# An antibody against the helical face of a Gcp-like protein

A tyrosine near the end of a helix was the landmark of this site, offering a binder both a broad ring and a polar tip. Beside it lay a helical surface of leucines, isoleucines and alanines, bordered by charged residues. Our target was a Gcp-like domain-containing protein from Candidatus Falkowbacteria, and our binder was an antibody Fv.

The target sequence: MNLVIATENNKYFAVGLGGRKLQSFEILEERYQQSERLLDEIEKIIKKDKNELSDLGRIIVVIGPGDFSALRIGVATANALAYSLGIEVVGVRLNTWWLYLSYEQRLKKVWKVGLRQAQADTSKVKWVEPEYGREPNIG

The starting design: VH: QVQLKESGPGLVAPSQSLSITCTVSGFKSIFYVDNWVRQPPGKGLEWLGMITAKGKTSYNSALKSRLSISKDNSKSQVFLKMNSLHTDDTARYYCARALLLVMYYWGQGTTLTVSS VL: DIQMTQSPASLSASVGETVTITCRASGNLYNLLAWYQQKQGKSPQLLVYYATFLKDGVPSRFSGSGSGTQYSLKINSLQPEDFGSYYCQHHVGGRWTFGGGTKLEIK

Here is the predicted structure of the unmutated complex.
Amino acid sequence: MNLVIATENNKYFAVGLGGRKLQSFEILEERYQQSERLLDEIEKIIKKDKNELSDLGRIIVVIGPGDFSALRIGVATANALAYSLGIEVVGVRLNTWWLYLSYEQRLKKVWKVGLRQAQADTSKVKWVEPEYGREPNIG
Amino acid sequence: QVQLKESGPGLVAPSQSLSITCTVSGFKSIFYVDNWVRQPPGKGLEWLGMITAKGKTSYNSALKSRLSISKDNSKSQVFLKMNSLHTDDTARYYCARALLLVMYYWGQGTTLTVSS
Amino acid sequence: DIQMTQSPASLSASVGETVTITCRASGNLYNLLAWYQQKQGKSPQLLVYYATFLKDGVPSRFSGSGSGTQYSLKINSLQPEDFGSYYCQHHVGGRWTFGGGTKLEIK
């Protein structure tokens, strides 16, 4: 089972859960993101699907490009959770064209790319670093 | 509101055992680690050990032979036991609940004096 | 085990001054470093998590910085309520370690 986290800007954050396909997700449009709030939504989505924390095998997290403060919260949460659980973490760079998508559609792209990257990488990654930068101005 | 409250004996003789209870209220997360931390008078913070929500423990290696941490999830309680007390175990004892490896919530602490 | 060196051990400063407290580690902490404030007679309170994020309700005059093996807590424009002790803390491999502490006193 996989968890996806996206926090690349201060306009929203998203969490999602699933296997081969993204099964459940939440998009929360908030001005500021906090670890406590993000953790609450992760716990909520796990309980909603009647899963347990021990069912997680991988975390997929957006590493950029994006706002420094926004990316740090998502990446730090993903790394801490993966470390606590002894599972891998996979960083996904956003494609510029995905910034034209809805947050839901963008999350589905991150999901698909993250799973593909995990399948192509035979080593277990335990830590990822954010790639800071301004989000392109497309509205 | 999340609250942690320690309760213990206050005064204990050397060579005896300490038991302290931490009662947690107002908390619903499953992603937590409970920690015991002590502070001798006028000194810094010393980590003693931890217990996860599922009961996995880890201890300060210098104290491991004397420490036991357990929990009762039905009562929302975490227990610290320390055997073979010495006068230098005199300290304020805190429980602290960590989320994602950060101690977000602290109890008020309870003072233990080890004295004849 | 990761060794932690927190400095200075004590610091005397006036209201309105800016101070910096540092925490140096013997190995990479991966930004899993927190800062706690302990006012006299009180329990510790979280100020900064993941090296740079302020806990909700902490005044913006506090800031955390650093990465790798060196981290800092900066307090701009000290207020009377800021005097007390400060601790850094990290976690690695199931073990939790506090820095030795910094006692911040009014000059």

Every structure and outcome here was predicted by a model, and none was checked at the bench. Heavy-chain residues carry H:, light-chain residues carry L:, and target residues have no prefix. Numbering is sequential along each chain, not by an antibody scheme. Each variant was made from, and compared with, the best design so far, which we will call the reference.

## Around Arg72, Glu36 and Tyr83

The first change was L:asparagine 31 to lysine, in CDR-L1, where the asparagine only grazed Arg72. Per the model, it probably lowered affinity for the target. The variant could not be placed with confidence, so repulsion between the lysine and Arg72 remained only a guess.

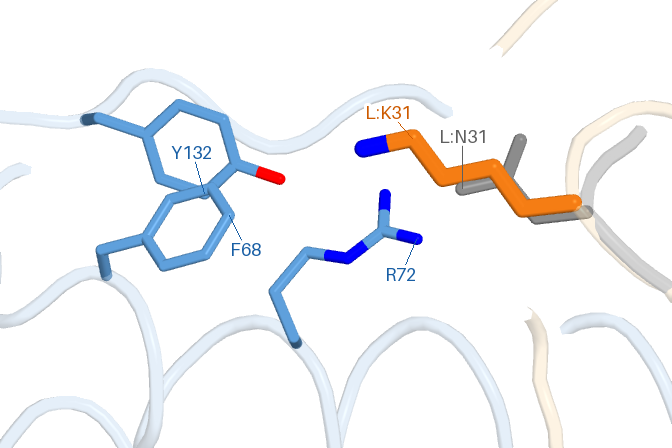
L:asparagine 31 to lysine, overlaid on the reference pose near Phe68, Arg72 and Tyr132, with the old side chain gray, the new one orange and target residues blue. Dashes in these pictures mark polar contacts in a single prediction; the text goes by what most predictions agree on, which may be fewer bonds.

Next came H:tyrosine 104 to serine with L:valine 92 to isoleucine. The tyrosine had rested against Glu36, and the valine had brushed Tyr83. In terms of predicted binding, the pair was a step backward from the reference. No reliable pose emerged. Losing a large ring may have left CDR-H3 less well supported, but the two changes could not be separated.

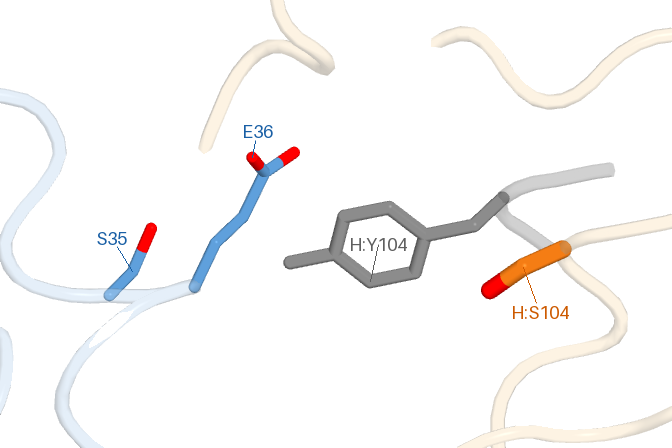
H:tyrosine 104 to serine, beside Ser35 and Glu36.

Another variant combined H:serine 29 to aspartate with H:leucine 101 to tyrosine. The serine had hydrogen-bonded to Glu43, and the leucine had leaned on Tyr83. This pair was worth a look because it impaired modelled binding. Its pose was uncertain, though an acid facing Glu43 or crowding near Tyr83 would each have been a plausible cause.

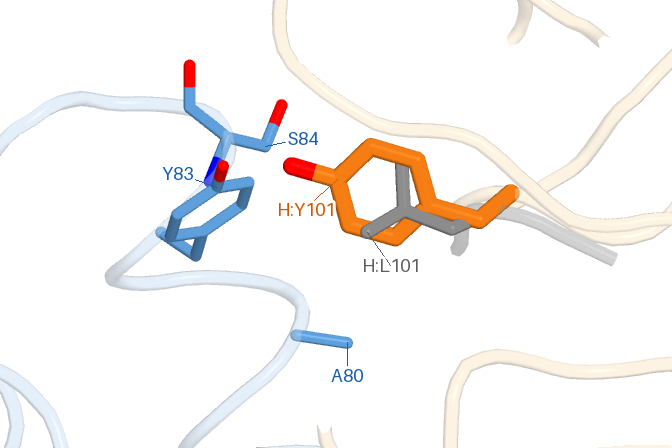
H:leucine 101 to tyrosine, with Ala80, Tyr83 and Ser84.

Then came H:valine 33 to serine with L:histidine 91 to tyrosine. The valine had no consistent contact with the target, while the histidine lay against Tyr83. This variant was a keeper, predicted to bind far better, and it became the reference.

L:Tyr91 still met Tyr83, and H:Ser33 still had no regular partner. Elsewhere, H:Leu100 reached Ala80 and H:Tyr105 gained a hydrogen bond to Glu36. The larger ring may have fitted Tyr83 better, or the serine may have let CDR-H3 settle differently, but neither change was tested alone.

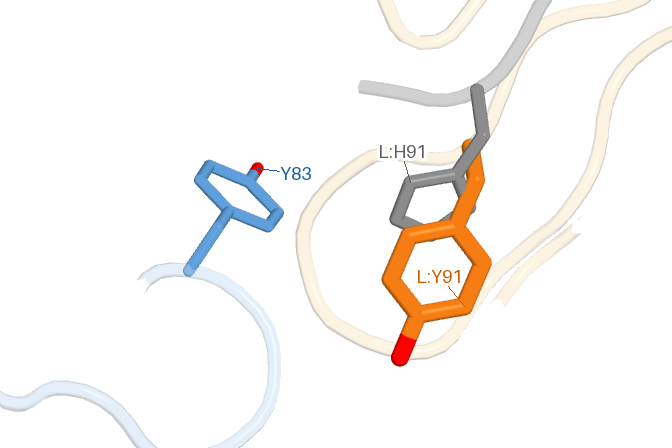
L:histidine 91 to tyrosine, beside Tyr83.

In CDR-L2, L:phenylalanine 53 to isoleucine replaced a ring that touched Arg72, Ile73 and Ala76. Computed binding was stronger than that of the reference, and the change was carried forward. The isoleucine kept Arg72 and Ile73 but gave up Ala76, while L:Asp56 gained a backbone hydrogen bond to Gln34. Perhaps a smaller hydrophobic side chain let the loop lie closer to the target.

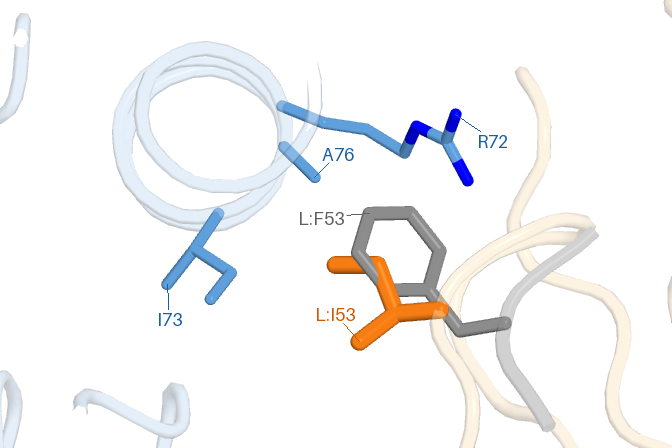
L:phenylalanine 53 to isoleucine, with Arg72, Ile73 and Ala76.

## The stretch from Gln34 to Asp40

The next variant paired H:leucine 100 to asparagine with L:asparagine 31 to tryptophan. The leucine had sat among Leu39, Ala80 and Leu81, and in this reference the asparagine just reached Trp127. According to the model, the pair probably lowered affinity a great deal.

H:Asn100 hydrogen-bonded to Ser35 and Thr77, and L:Trp31 spread over Phe68, Arg72, Val75, Ala76 and Pro130. But the antibody shifted, and H:Ser29 and H:Ile30 lost their hydrogen bonds to Glu43. Either a polar amide on a greasy patch or the bulky tryptophan could have displaced it, and the new contacts apparently did not compensate.

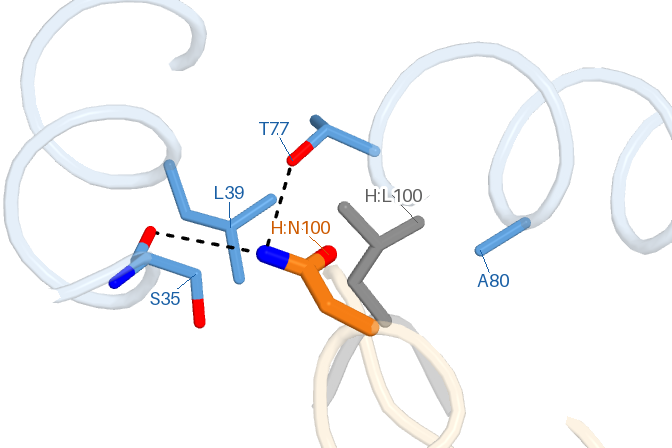
H:leucine 100 to asparagine, with the reference binder overlaid on the new pose near Ser35, Leu39, Thr77 and Ala80.

A framework change followed, L:tyrosine 49 to asparagine. The tyrosine had lain against Gln34 and Ser35, hydrogen-bonding to Gln34 and to the backbone of Ser35. For predicted binding, this was a long step backward. The asparagine hardly reached Ser35, and the backbone hydrogen bonds from L:Leu54 and L:Asp56 to Gln34 disappeared too. This suggested that the tyrosine had held Gln34 in place for its neighbours.

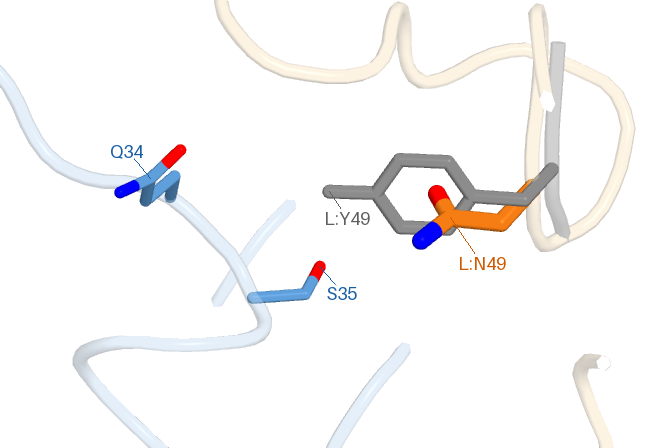
L:tyrosine 49 to asparagine, beside Gln34 and Ser35.

Back in CDR-H3, H:tyrosine 104 to arginine replaced a ring that by now only skimmed Ser35 and Glu36. It deserved attention because it severely impaired modelled binding. The arginine pressed against Glu36 and formed a salt bridge with Asp40, yet packing was lost between H:Ile30 and Glu43, H:Phe31 and Ile42, and H:Leu99 and Glu36. As the serine variant had hinted, the tyrosine may have helped shape the heavy-chain loops, a job that a salt bridge would not replace.

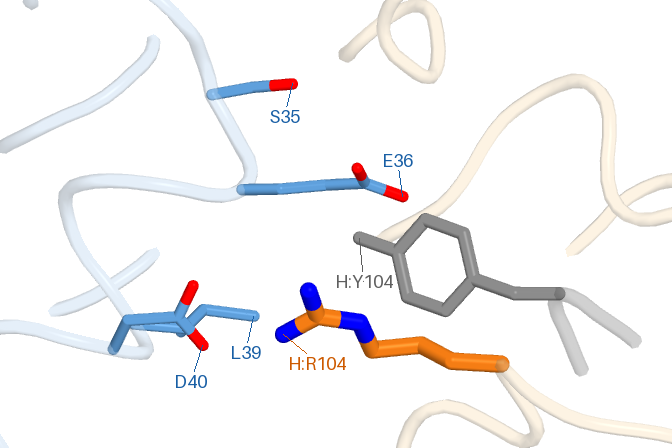
H:tyrosine 104 to arginine, with Ser35, Glu36, Leu39 and Asp40.

With L:tyrosine 49 to tryptophan, we returned to the residue that bonded to Gln34 and the Ser35 backbone. This variant was one to drop, predicted to bind far worse. The tryptophan touched Ser35 and Ala76 but made neither hydrogen bond. An aromatic ring alone seemed insufficient, probably because the site favored a hydroxyl held at tyrosine's reach.

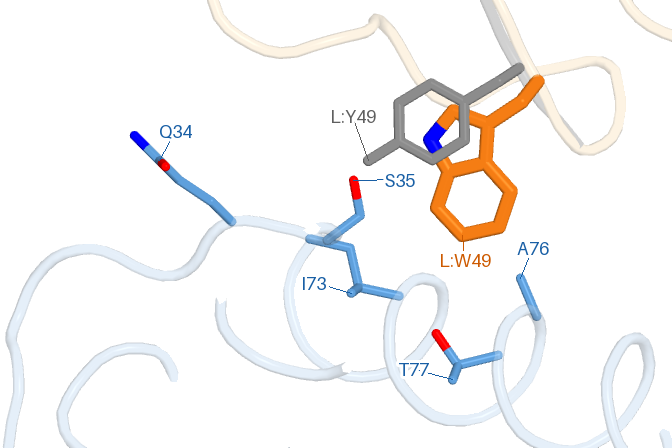
L:tyrosine 49 to tryptophan, among Gln34, Ser35, Ile73, Ala76 and Thr77.

## Across the helices, from Glu43 to Ala80

In CDR-H1, H:serine 29 to histidine came with H:isoleucine 30 to arginine. Both old residues had hydrogen-bonded to Glu43, the isoleucine through its backbone while also resting against it. When this variant was assessed, its computed binding was weaker than that of the reference.

The histidine bonded to Glu36, Asp40 and Glu43, and the arginine kept the backbone bond and added a salt bridge to Glu52. Next door, however, H:Phe31 left Leu39, Ile42 and Glu43 and picked up Leu85. Exposed polar bonds must compete with water, so they may have been poor payment for that packing.

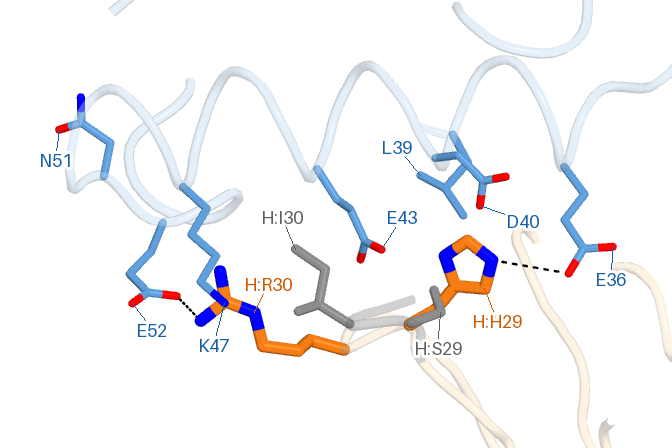
H:serine 29 to histidine and H:isoleucine 30 to arginine, near Glu36, Leu39, Asp40, Glu43 and Glu52.

Then H:isoleucine 30 to valine was paired with L:tyrosine 49 to glycine, changing one partner of Glu43 and one of Gln34 and Ser35. Per the model, affinity probably fell sharply. The valine preserved the isoleucine's contacts, whereas the glycine made no lasting ones, and L:Leu54 and L:Asp56 again let go of Gln34. Given the other results at L:Tyr49, its removal was the likelier cause.

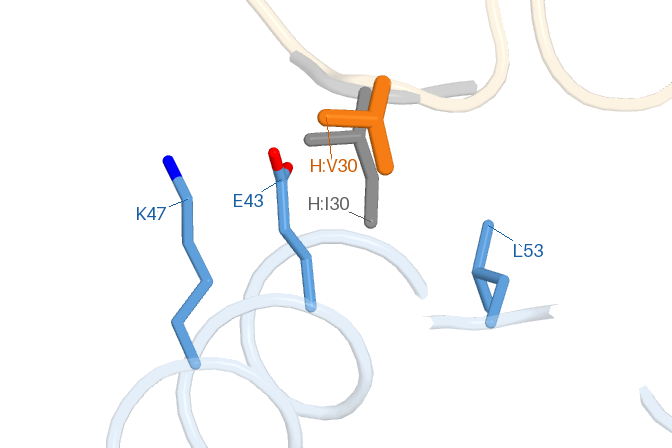
H:isoleucine 30 to valine, with Glu43, Lys47 and Leu53.

Next was H:leucine 100 to glycine with L:aspartate 56 to serine. The leucine had covered Leu39, Ala80 and Leu81, and the aspartate had met Gln34 through packing and a backbone hydrogen bond. In predicted binding, this was a large step back from the reference. The model settled on no trustworthy pose. Glycine would have left the hydrophobic patch unfilled and loosened the loop, although the serine's share was unknown.

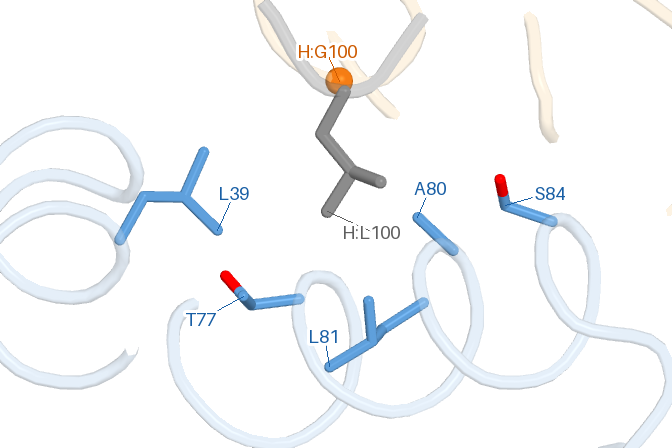
H:leucine 100 to glycine, overlaid on the reference pose near Leu39, Thr77, Ala80, Leu81 and Ser84.

The change of L:tyrosine 50 to glutamine replaced a ring lying over Ala76 and Ala80. It merited a look because it greatly weakened computed binding. The glutamine bonded to the backbone of Ala76 and touched Ala76 and Trp127, but the pose moved, parting H:Ser29 from Glu43 and H:Leu100 from Leu81. Alanines leave a shallow, nonpolar surface on a helix, which a flat ring probably covered better than a flexible amide.

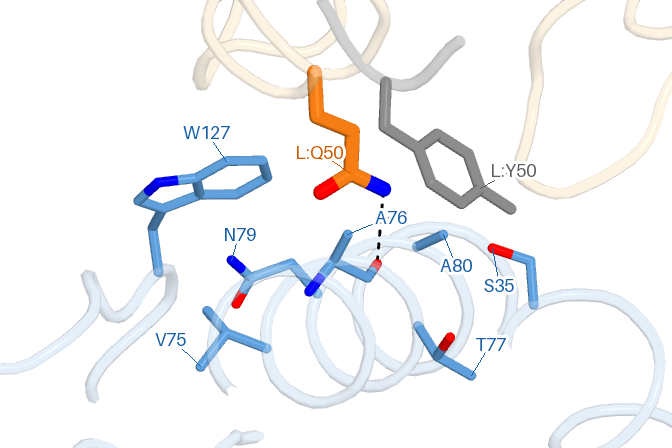
L:tyrosine 50 to glutamine, near Ala76, Thr77, Asn79, Ala80 and Trp127.

Another variant joined H:tyrosine 105 to leucine with L:leucine 32 to phenylalanine. The tyrosine had hydrogen-bonded to Glu36, and L:Leu32 had nestled against Ala80 and Tyr83. This one was a discard, expected to bind far worse. H:Leu105 had no stable hold on the target. L:Phe32 added Asn79 and Trp127 to its contacts, while L:Tyr50 bonded to Asn79 and lost Ala80. The missing Glu36 bond, crowding by the new ring, or both could have been responsible.

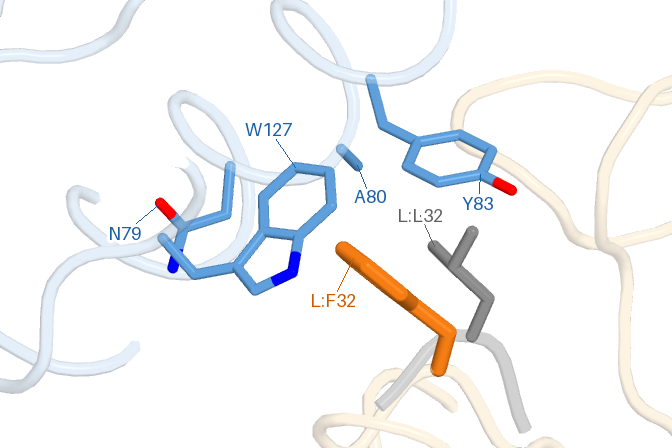
L:leucine 32 to phenylalanine, with Asn79, Ala80, Tyr83 and Trp127.

## CDR-L2 and CDR-H2

The change of L:aspartate 56 to tryptophan revisited a residue that touched Gln34 and bonded to it through the backbone. Here, predicted binding was on par with that of the reference, which stayed in place. The tryptophan kept both interactions and also reached Tyr32. A backbone bond can survive a very different side chain, which may explain the tolerance.

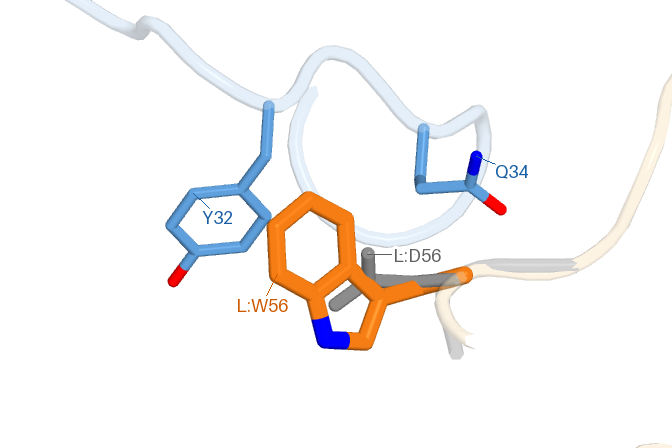
L:aspartate 56 to tryptophan, beside Tyr32 and Gln34.

Then came H:threonine 52 to aspartate with L:threonine 52 to asparagine. H:Thr52 had no persistent target contact, while L:Thr52 leaned on Arg72 and made a backbone hydrogen bond to it. Per the model, the pair probably boosted affinity, and it became the reference.

H:Asp52 still lacked a steady partner, and L:Asn52 kept only the backbone bond. These contacts did not explain the gain, and neither change could be credited alone.

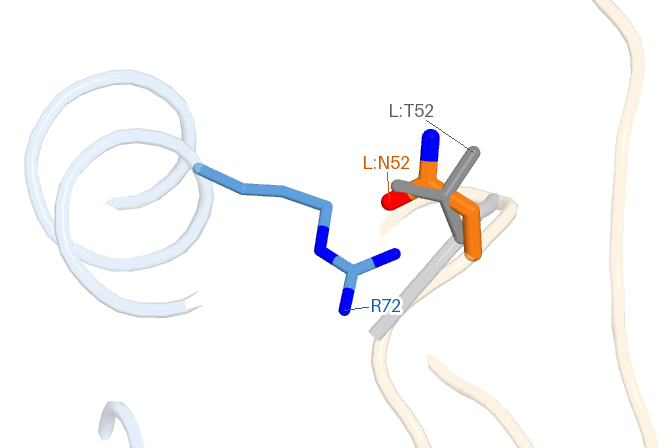
L:threonine 52 to asparagine, beside Arg72.

## The whole interface

That variant was the best overall, with a confidently modelled interface and far better predicted binding than the start. It carried H:Ser33, H:Asp52, L:Asn52, L:Ile53 and L:Tyr91.

The final design: VH: QVQLKESGPGLVAPSQSLSITCTVSGFKSIFYSDNWVRQPPGKGLEWLGMIDAKGKTSYNSALKSRLSISKDNSKSQVFLKMNSLHTDDTARYYCARALLLVMYYWGQGTTLTVSS VL: DIQMTQSPASLSASVGETVTITCRASGNLYNLLAWYQQKQGKSPQLLVYYANILKDGVPSRFSGSGSGTQYSLKINSLQPEDFGSYYCQHYVGGRWTFGGGTKLEIK

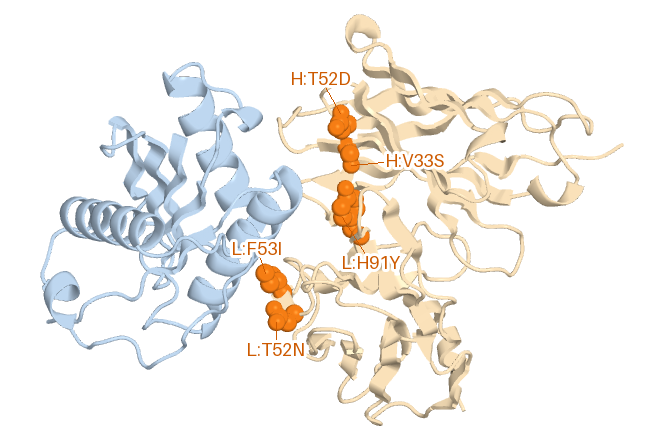
The whole final complex, with the target pale blue, the binder pale orange and side chains that differ from the start as orange spheres.

So what did this target want? The predictions favored a hydrophobic centre, with H:Phe31 and H:Leu100 over Leu39 and Leu81, and the ring of L:Tyr50 across Ala76 and Ala80. In the best design, L:Tyr30, L:Leu32 and L:Tyr91 surrounded Tyr83, and a compact isoleucine at L:53 met Arg72 and Ile73.

Around that centre, they favored well-placed hydrogen bonds. The clearest case was L:Tyr49 at Gln34 and Ser35, supported by the CDR-L2 backbone. H:Tyr105 at Glu36 and H:Ser29 at Glu43 also looked worth keeping, though each was changed only alongside another residue. Tyrosine was preferred at H:104 despite its light contact, while L:56 accepted aspartate or tryptophan.

The predictions argued against polar or tiny side chains on the hydrophobic patch, against removing the hydrogen-bonding tyrosines, and against chasing salt bridges along the acidic rim at the expense of existing packing.